# A minibinder against the helical face of sigma-24

A tryptophan, its broad ring open to contact, marked the binding site on bacterial RNA polymerase subunit sigma-24. The site was mostly helical, with nonpolar side chains bordered by charged ones, and the binder was a 66-residue miniprotein. All structures and binding outcomes described here were computed, not measured.

Target sequence: MAISQGLPLENDGDAEVVAQVLAGDTAAYAILVGRYRAQFARFATRMLGNREDAEEALQDAFLRAYRSLAKCDDPARFGSWLFRILANRCRTAGARRGRREKTFIRDDVALLDASEEHPEDRSAWREEIQRALLMLEEDQREAFLLKHVEELGYDEMAELTGVGVSALKMRVKRACERLRALLQEVQR

Starting binder: MPLSPAERRRIRRKYRYPLLAAAILGFPDDGEGDDDDDDDDWEERFERRLEKFERALERYLERRRR

Backbone model:
């Protein structure tokens, strides 16, 4: 039953696959990769603004998760555990990028859109919001993406990030305020 | 003709960024609805605004069905 939208943080059967990998069936790890790669890659691309950096962060996250698999306290929640590793890799990659000053590449942002006939109405706002998101502080960007793009509830976000609900709500509020200012400049 | 829950989810996903843009643009400054410190009230007002645009889009699409 495929009713999941956004980040796949829990999947039935993850605990069994983790147990198989720990028992020596290392090829079974590919099942976990297949379950999480696409959505986590999209999240990382939105966080980093660059598909190449996002793929690197995700690959590194999968490798780190594999090496530390025995340390996953709750294998049924492998997805959440992997996400935390990925988020840390995104923060590290973002810090290096900020220190070296980079121009965000429009082609990477456009890779998040599905272009069809008459794409500019949907594609233009997707592109403008994604560009504006890259102008936000990283914690505000993360909170906005989790809340409004991945559609998590604040309790789920708090459990995932370790940040209190009131702080997460403030981060989302500040993100929206900043986005409004940035988007208003585009309309002019 | 009301849209099913599944149809509404598909519309929300398909138009997510235009709907977010509409909800964000023109949303009252923090100081209008309350003092600057009330996060819970802000969040509820934003969600109601987003729902308003979602419902308007749903009505538009329902009218175009034949």

The binder's first helix lay against that tryptophan, Trp125, and an acidic loop led to a second helix beside the target's Lys169, Met170 and Lys173. Each round made substitutions in the template, meaning the best design up to that point.

## The contact faces of the two helices

Round 1 made K14R in the first helix, where Lys14 had no steady contact with the target. Predicted binding was about the same. The arginine only grazed target Glu120 and Asp121, apparently too lightly to matter.

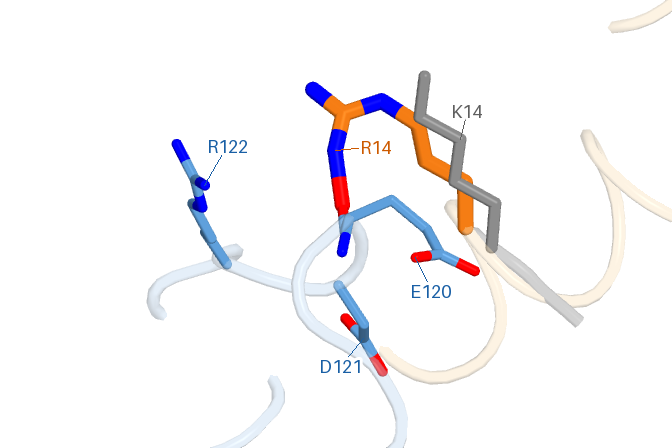
K14R near target Glu120, Asp121 and Arg122, with the old side chain gray, the new one orange and target residues blue. Only one of the repeated predictions is pictured each time, with dashes for its possible hydrogen bonds; the text follows the consensus of the predictions, so the two can differ.

Round 2 combined Y17D and L25D. Tyr17 had hydrogen-bonded to target Arg46 and Gln130 and rested against Arg126 and Ile129, while Leu25 lay on target Trp125, Leu183, Gln184 and Gln187. The variant was a far poorer predicted binder, with no reliable placement on the target. Burying short, charged side chains against nonpolar ones was probably costly, though the two effects could not be separated.

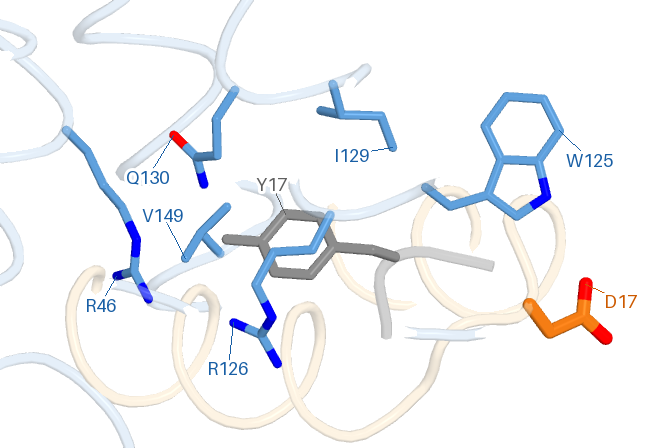
Y17D laid onto the earlier design's pose, among target Arg46, Trp125, Arg126, Ile129 and Gln130.

In round 3, Y17W replaced the same tyrosine, and L20I altered a leucine that touched target Phe144 and His148. This too was a far poorer predicted binder, and its pose was uncertain. A larger ring or a branch nearer the backbone may have spoiled a close fit.

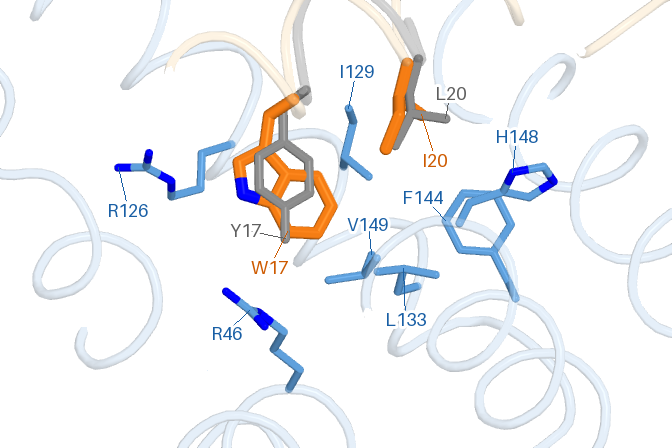
Y17W and L20I with target Arg46, Ile129, Phe144 and His148.

Round 4 paired D38G, at a loop residue without a steady partner, with F46W in the second helix, where Phe46 met target His148 and Cys176. The result was a much poorer predicted binder that could not be placed with confidence. Tryptophan may have been too bulky, or glycine may have loosened the loop.

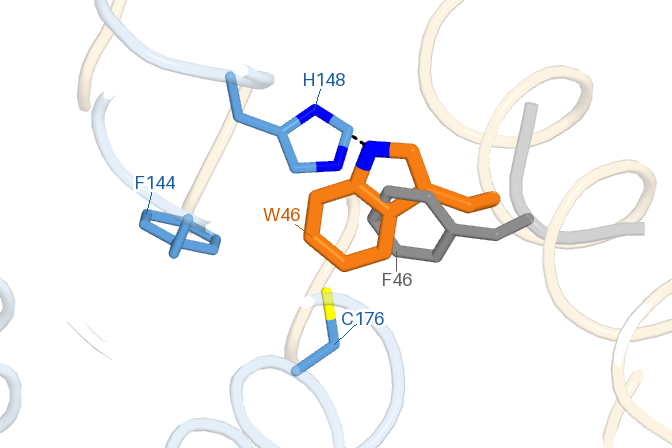
F46W beside target Phe144, His148 and Cys176.

Round 5 made D39P at the start of the second helix, where Asp39 touched target Met170 and formed a salt bridge with Lys173. This was a better predicted binder and became the template. Proline gave up the salt bridge and settled against target Lys169 and Met170. Its ring restricts the backbone in a way that suits a helix's first turn, which may explain the gain.

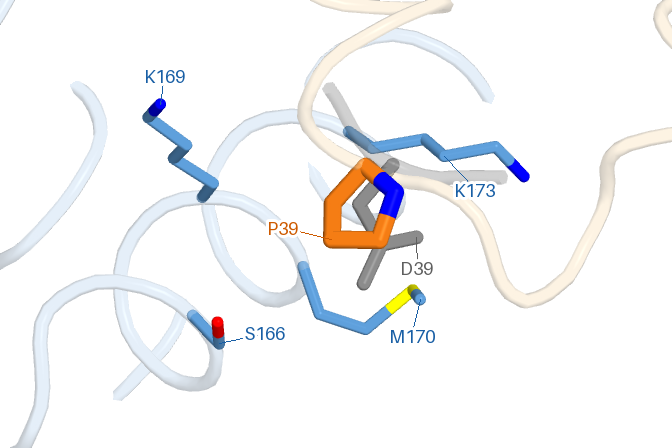
D39P among target Ser166, Lys169, Met170 and Lys173.

## The first helix and the adjoining loop

Round 6 introduced A22L and I24L. Ala22 had no lasting target contact, whereas Ile24 sat against target Phe144, Leu179 and Arg180. The pair made a far poorer predicted binder. Leu22 found no partner, Leu24 kept target Leu179 but traded the others for Cys176 and Leu183, and binder Arg16 lost its hold on target Val149. Isoleucine's shape may have helped seat the helix, although Leu22 could also have been responsible.

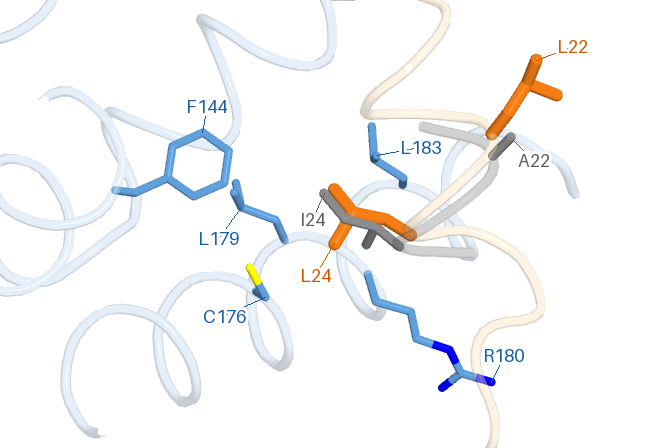
I24L and A22L, shown with target Phe144, Cys176, Leu179, Arg180 and Leu183.

Y17M came alone in round 7. In this template, Tyr17 hydrogen-bonded to target Arg46 and Gln130 and touched Asp121, Trp125, Arg126, Ile129 and Val149. Methionine gave a poorer predicted binder. It retained some packing but neither hydrogen bond, and the binder shifted, suggesting that this site favored tyrosine's combination of ring and hydroxyl.

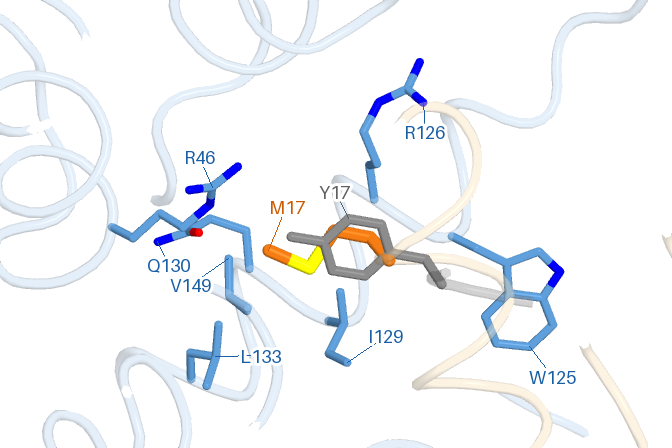
Y17M among target Arg46, Trp125, Arg126, Ile129, Gln130 and Val149.

Round 8 repeated K14R, with Lys14 now resting on target Glu120. The variant was neither a better nor a poorer predicted binder. Arginine leaned on target His118 instead, seemingly an even exchange.

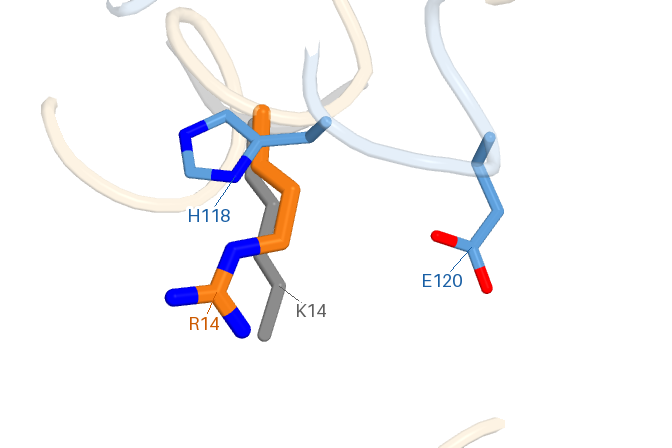
K14R with target His118 and Glu120.

In round 9, F27M changed a loop residue whose backbone hydrogen-bonded to target Arg180. Predicted binding hardly moved. Methionine only brushed Arg180, so the aromatic ring had probably contributed little.

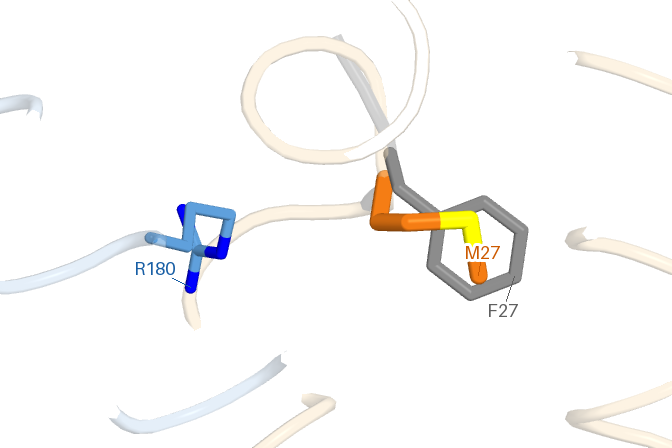
F27M beside target Arg180.

Round 10 made R13Q in the first helix, where Arg13 touched and hydrogen-bonded to target Gln5. It yielded a comparable predicted binder, and the template stood. Glutamine kept those contacts and added a hydrogen bond to target Glu151, perhaps offset by the one that binder Arg16 lost to the backbone of target Val149.

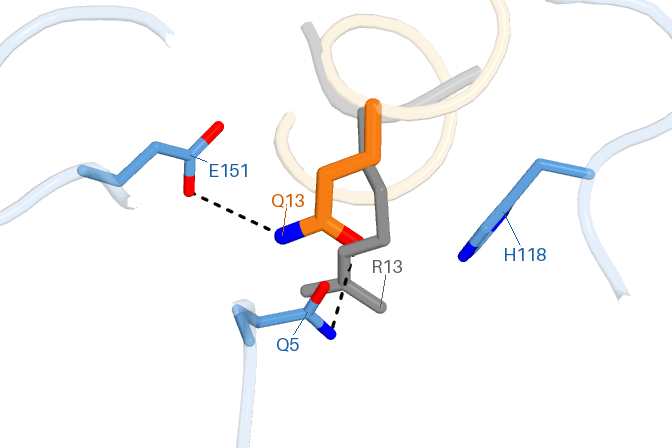
R13Q with target Gln5, His118 and Glu151.

## The basic patch and the first helix's contacts

Round 11 tried P39F, replacing the proline that lay against target Lys169 and Met170. The variant was a poorer predicted binder. Phenylalanine still reached Met170, along with target Lys173. Since proline outperformed both an acidic and an aromatic residue here, its backbone constraint probably mattered more than nonpolar surface alone.

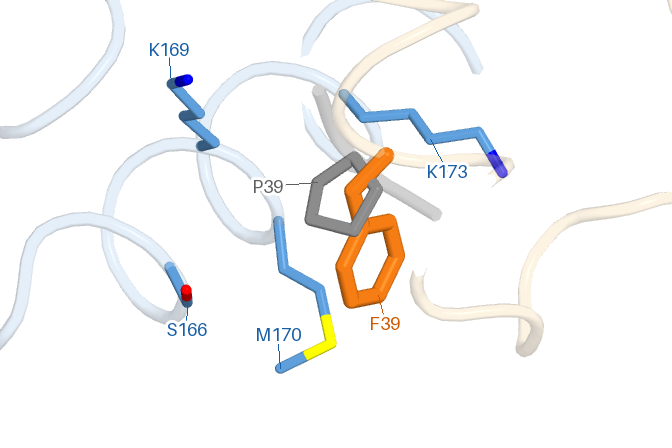
P39F among target Ser166, Lys169, Met170 and Lys173.

Round 12 joined K14R and Y17M, replacing the lysine on target Glu120 and the tyrosine bonded to target Arg46 and Gln130. Together they made a far poorer predicted binder. Met17 touched only target Ile129, and the backbone of Arg14 hydrogen-bonded to target Arg126. The single substitutions pointed to the missing tyrosine as the main cause, though the pair fared worse than Y17M alone.

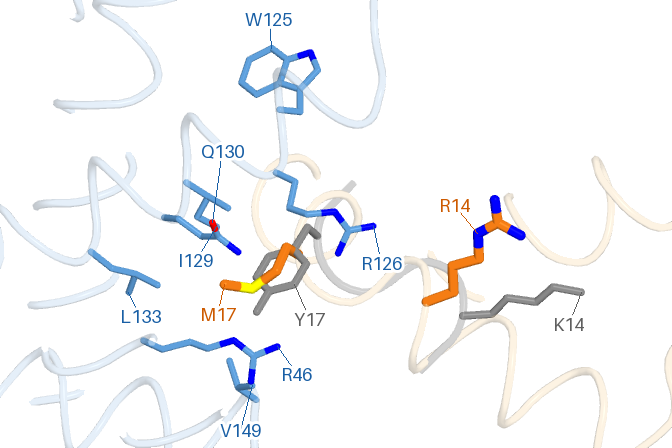
Y17M and K14R, shown with target Arg46, Arg126, Ile129 and Gln130.

D36Q, in round 13, neutralized a loop aspartate lying near the like charge of target Glu177. Predicted binding was essentially unchanged. Glutamine made no steady contact, and any repulsion it relieved was presumably weak.

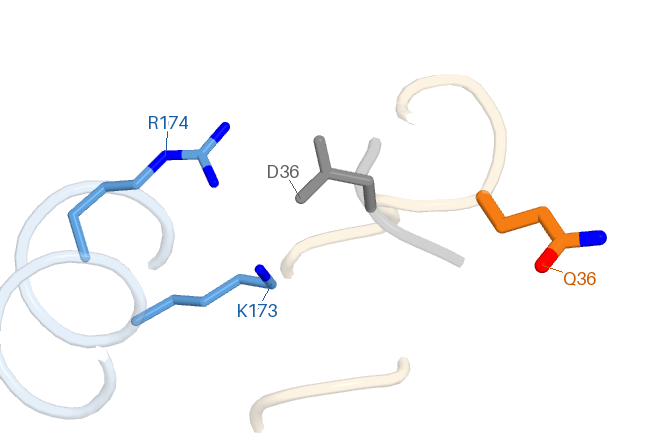
D36Q near target Lys173 and Arg174.

Round 14 combined L25D with P28R. Leu25 had covered target Trp125, Leu183 and Gln184, while Pro28 in the loop just reached target Arg180. A far poorer predicted binder resulted, with no dependable pose. Both variants carrying Asp25 had now fared badly, consistent with a need for a nonpolar residue there, but neither isolated it.

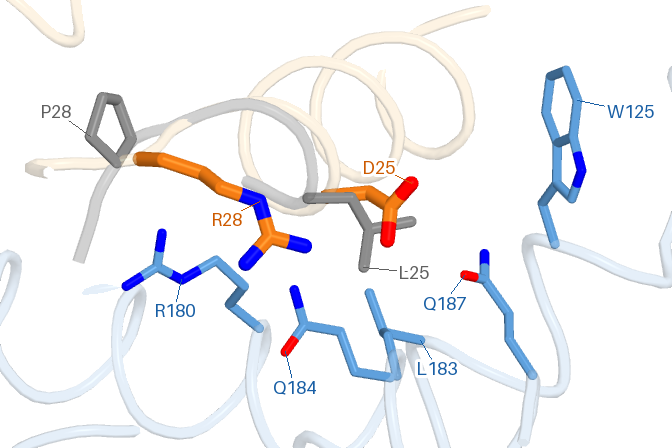
L25D and P28R with target Trp125, Arg180, Leu183 and Gln184.

## The polar margins of the site

Round 15 brought together K14R and F27M, at residues that contacted target Glu120 and Arg180, respectively. As with each alone, predicted binding stayed level. Arg14 skimmed target Pro119, and Met27 kept the backbone hydrogen bond to Arg180, an interaction that need not depend on the side chain.

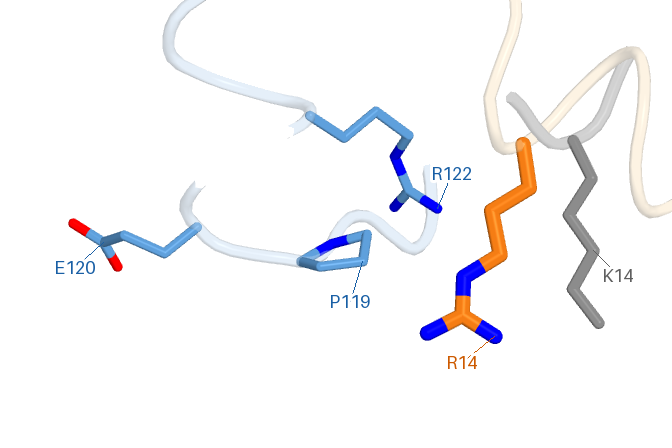
K14R near target Pro119, Glu120 and Arg122.

In round 16, R13K replaced the arginine bonded to target Gln5. The variant was a similar predicted binder and was not kept. Lysine lay against target His118, while binder Arg12 gained a salt bridge to target Glu151. The Gln5 contact appeared dispensable.

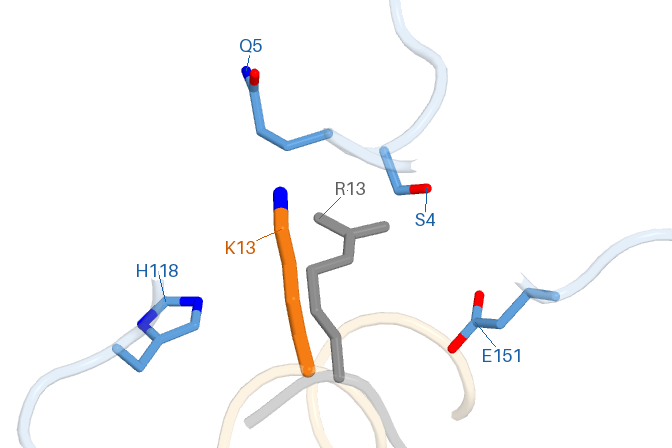
R13K with target Ser4, Gln5, His118 and Glu151.

Round 17 made D37E in the loop and E47D in the second helix. Asp37 had only grazed target Met170, and Glu47 had no steady partner. The pair gave a better predicted binder, which became the template. Glu37 lightly touched target Met170 and Lys173, and Asp47 remained unengaged. Elsewhere, binder Asp35 and Arg12 gained salt bridges to target Arg174 and Glu151, respectively, and binder Lys14 met target His118. The substituted residues' own contacts did not explain the gain, which may have come from a repositioned loop.

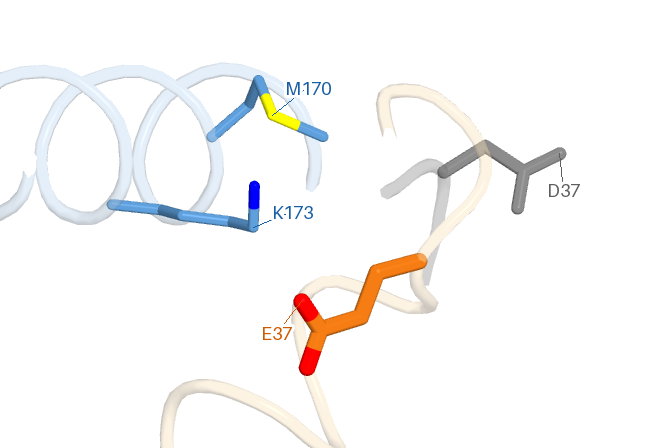
D37E beside target Met170 and Lys173.

Round 18 made R16Y in the first helix. Arg16 formed a salt bridge with target Glu151, lay against Val149, hydrogen-bonded to the backbone of His148, and bonded through its own backbone to Asp121. Tyrosine produced a far poorer predicted binder whose placement was uncertain. A rigid, neutral ring probably could not replace arginine's charge and flexible reach.

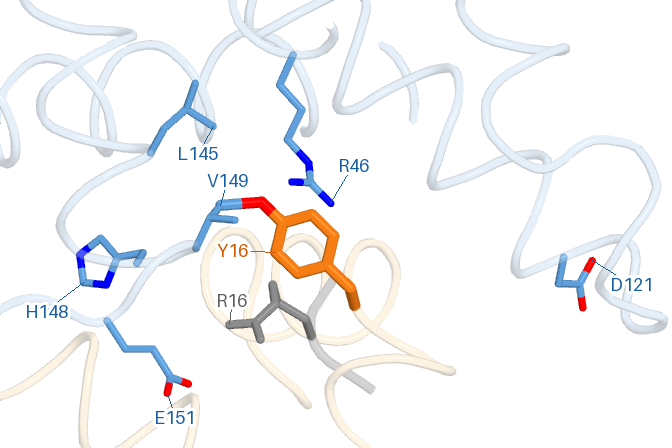
R16Y among target Asp121, His148, Val149 and Glu151.

## The interface as a whole

The best design came from round 17 and carried D37E, D39P and E47D. It was a far better predicted binder than the starting design, with a confidently modelled interface.

Final binder: MPLSPAERRRIRRKYRYPLLAAAILGFPDDGEGDDDEDPDDWEERFDRRLEKFERALERYLERRRR

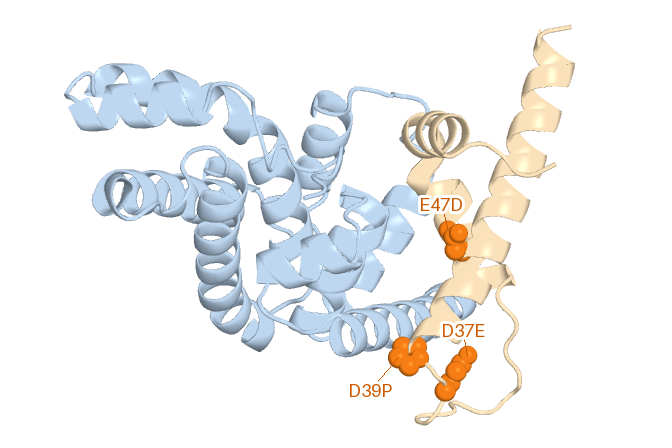
The final complex, with the target pale blue, the binder pale orange and the side chains that differ from the start as orange spheres.

The predictions favored keeping two anchors on the binder's first helix, each tested by a single substitution. Arg16 supplied a positive charge for target Glu151. Tyr17 set its ring among target Trp125, Arg126, Ile129 and Val149 and hydrogen-bonded to target Arg46.

They also favored the original nonpolar contacts: Leu20 and Ile24 around target Phe144, Leu25 on target Trp125 and Leu183, and binder Phe46 against target His148 and Cys176. Variants that added charge, added bulk or moved a branch at these positions were far poorer predicted binders, although each carried a second substitution.

Near the target's basic patch, the preferred arrangement was an acidic loop leading into proline at binder position 39, with Glu37 and Asp47 taken as a pair. Binder positions 13, 14, 27 and 36 accepted the substitutions tried without benefit. Overall, the predictions favored refining the approach to the second helix while avoiding changes to the anchors and the nonpolar face.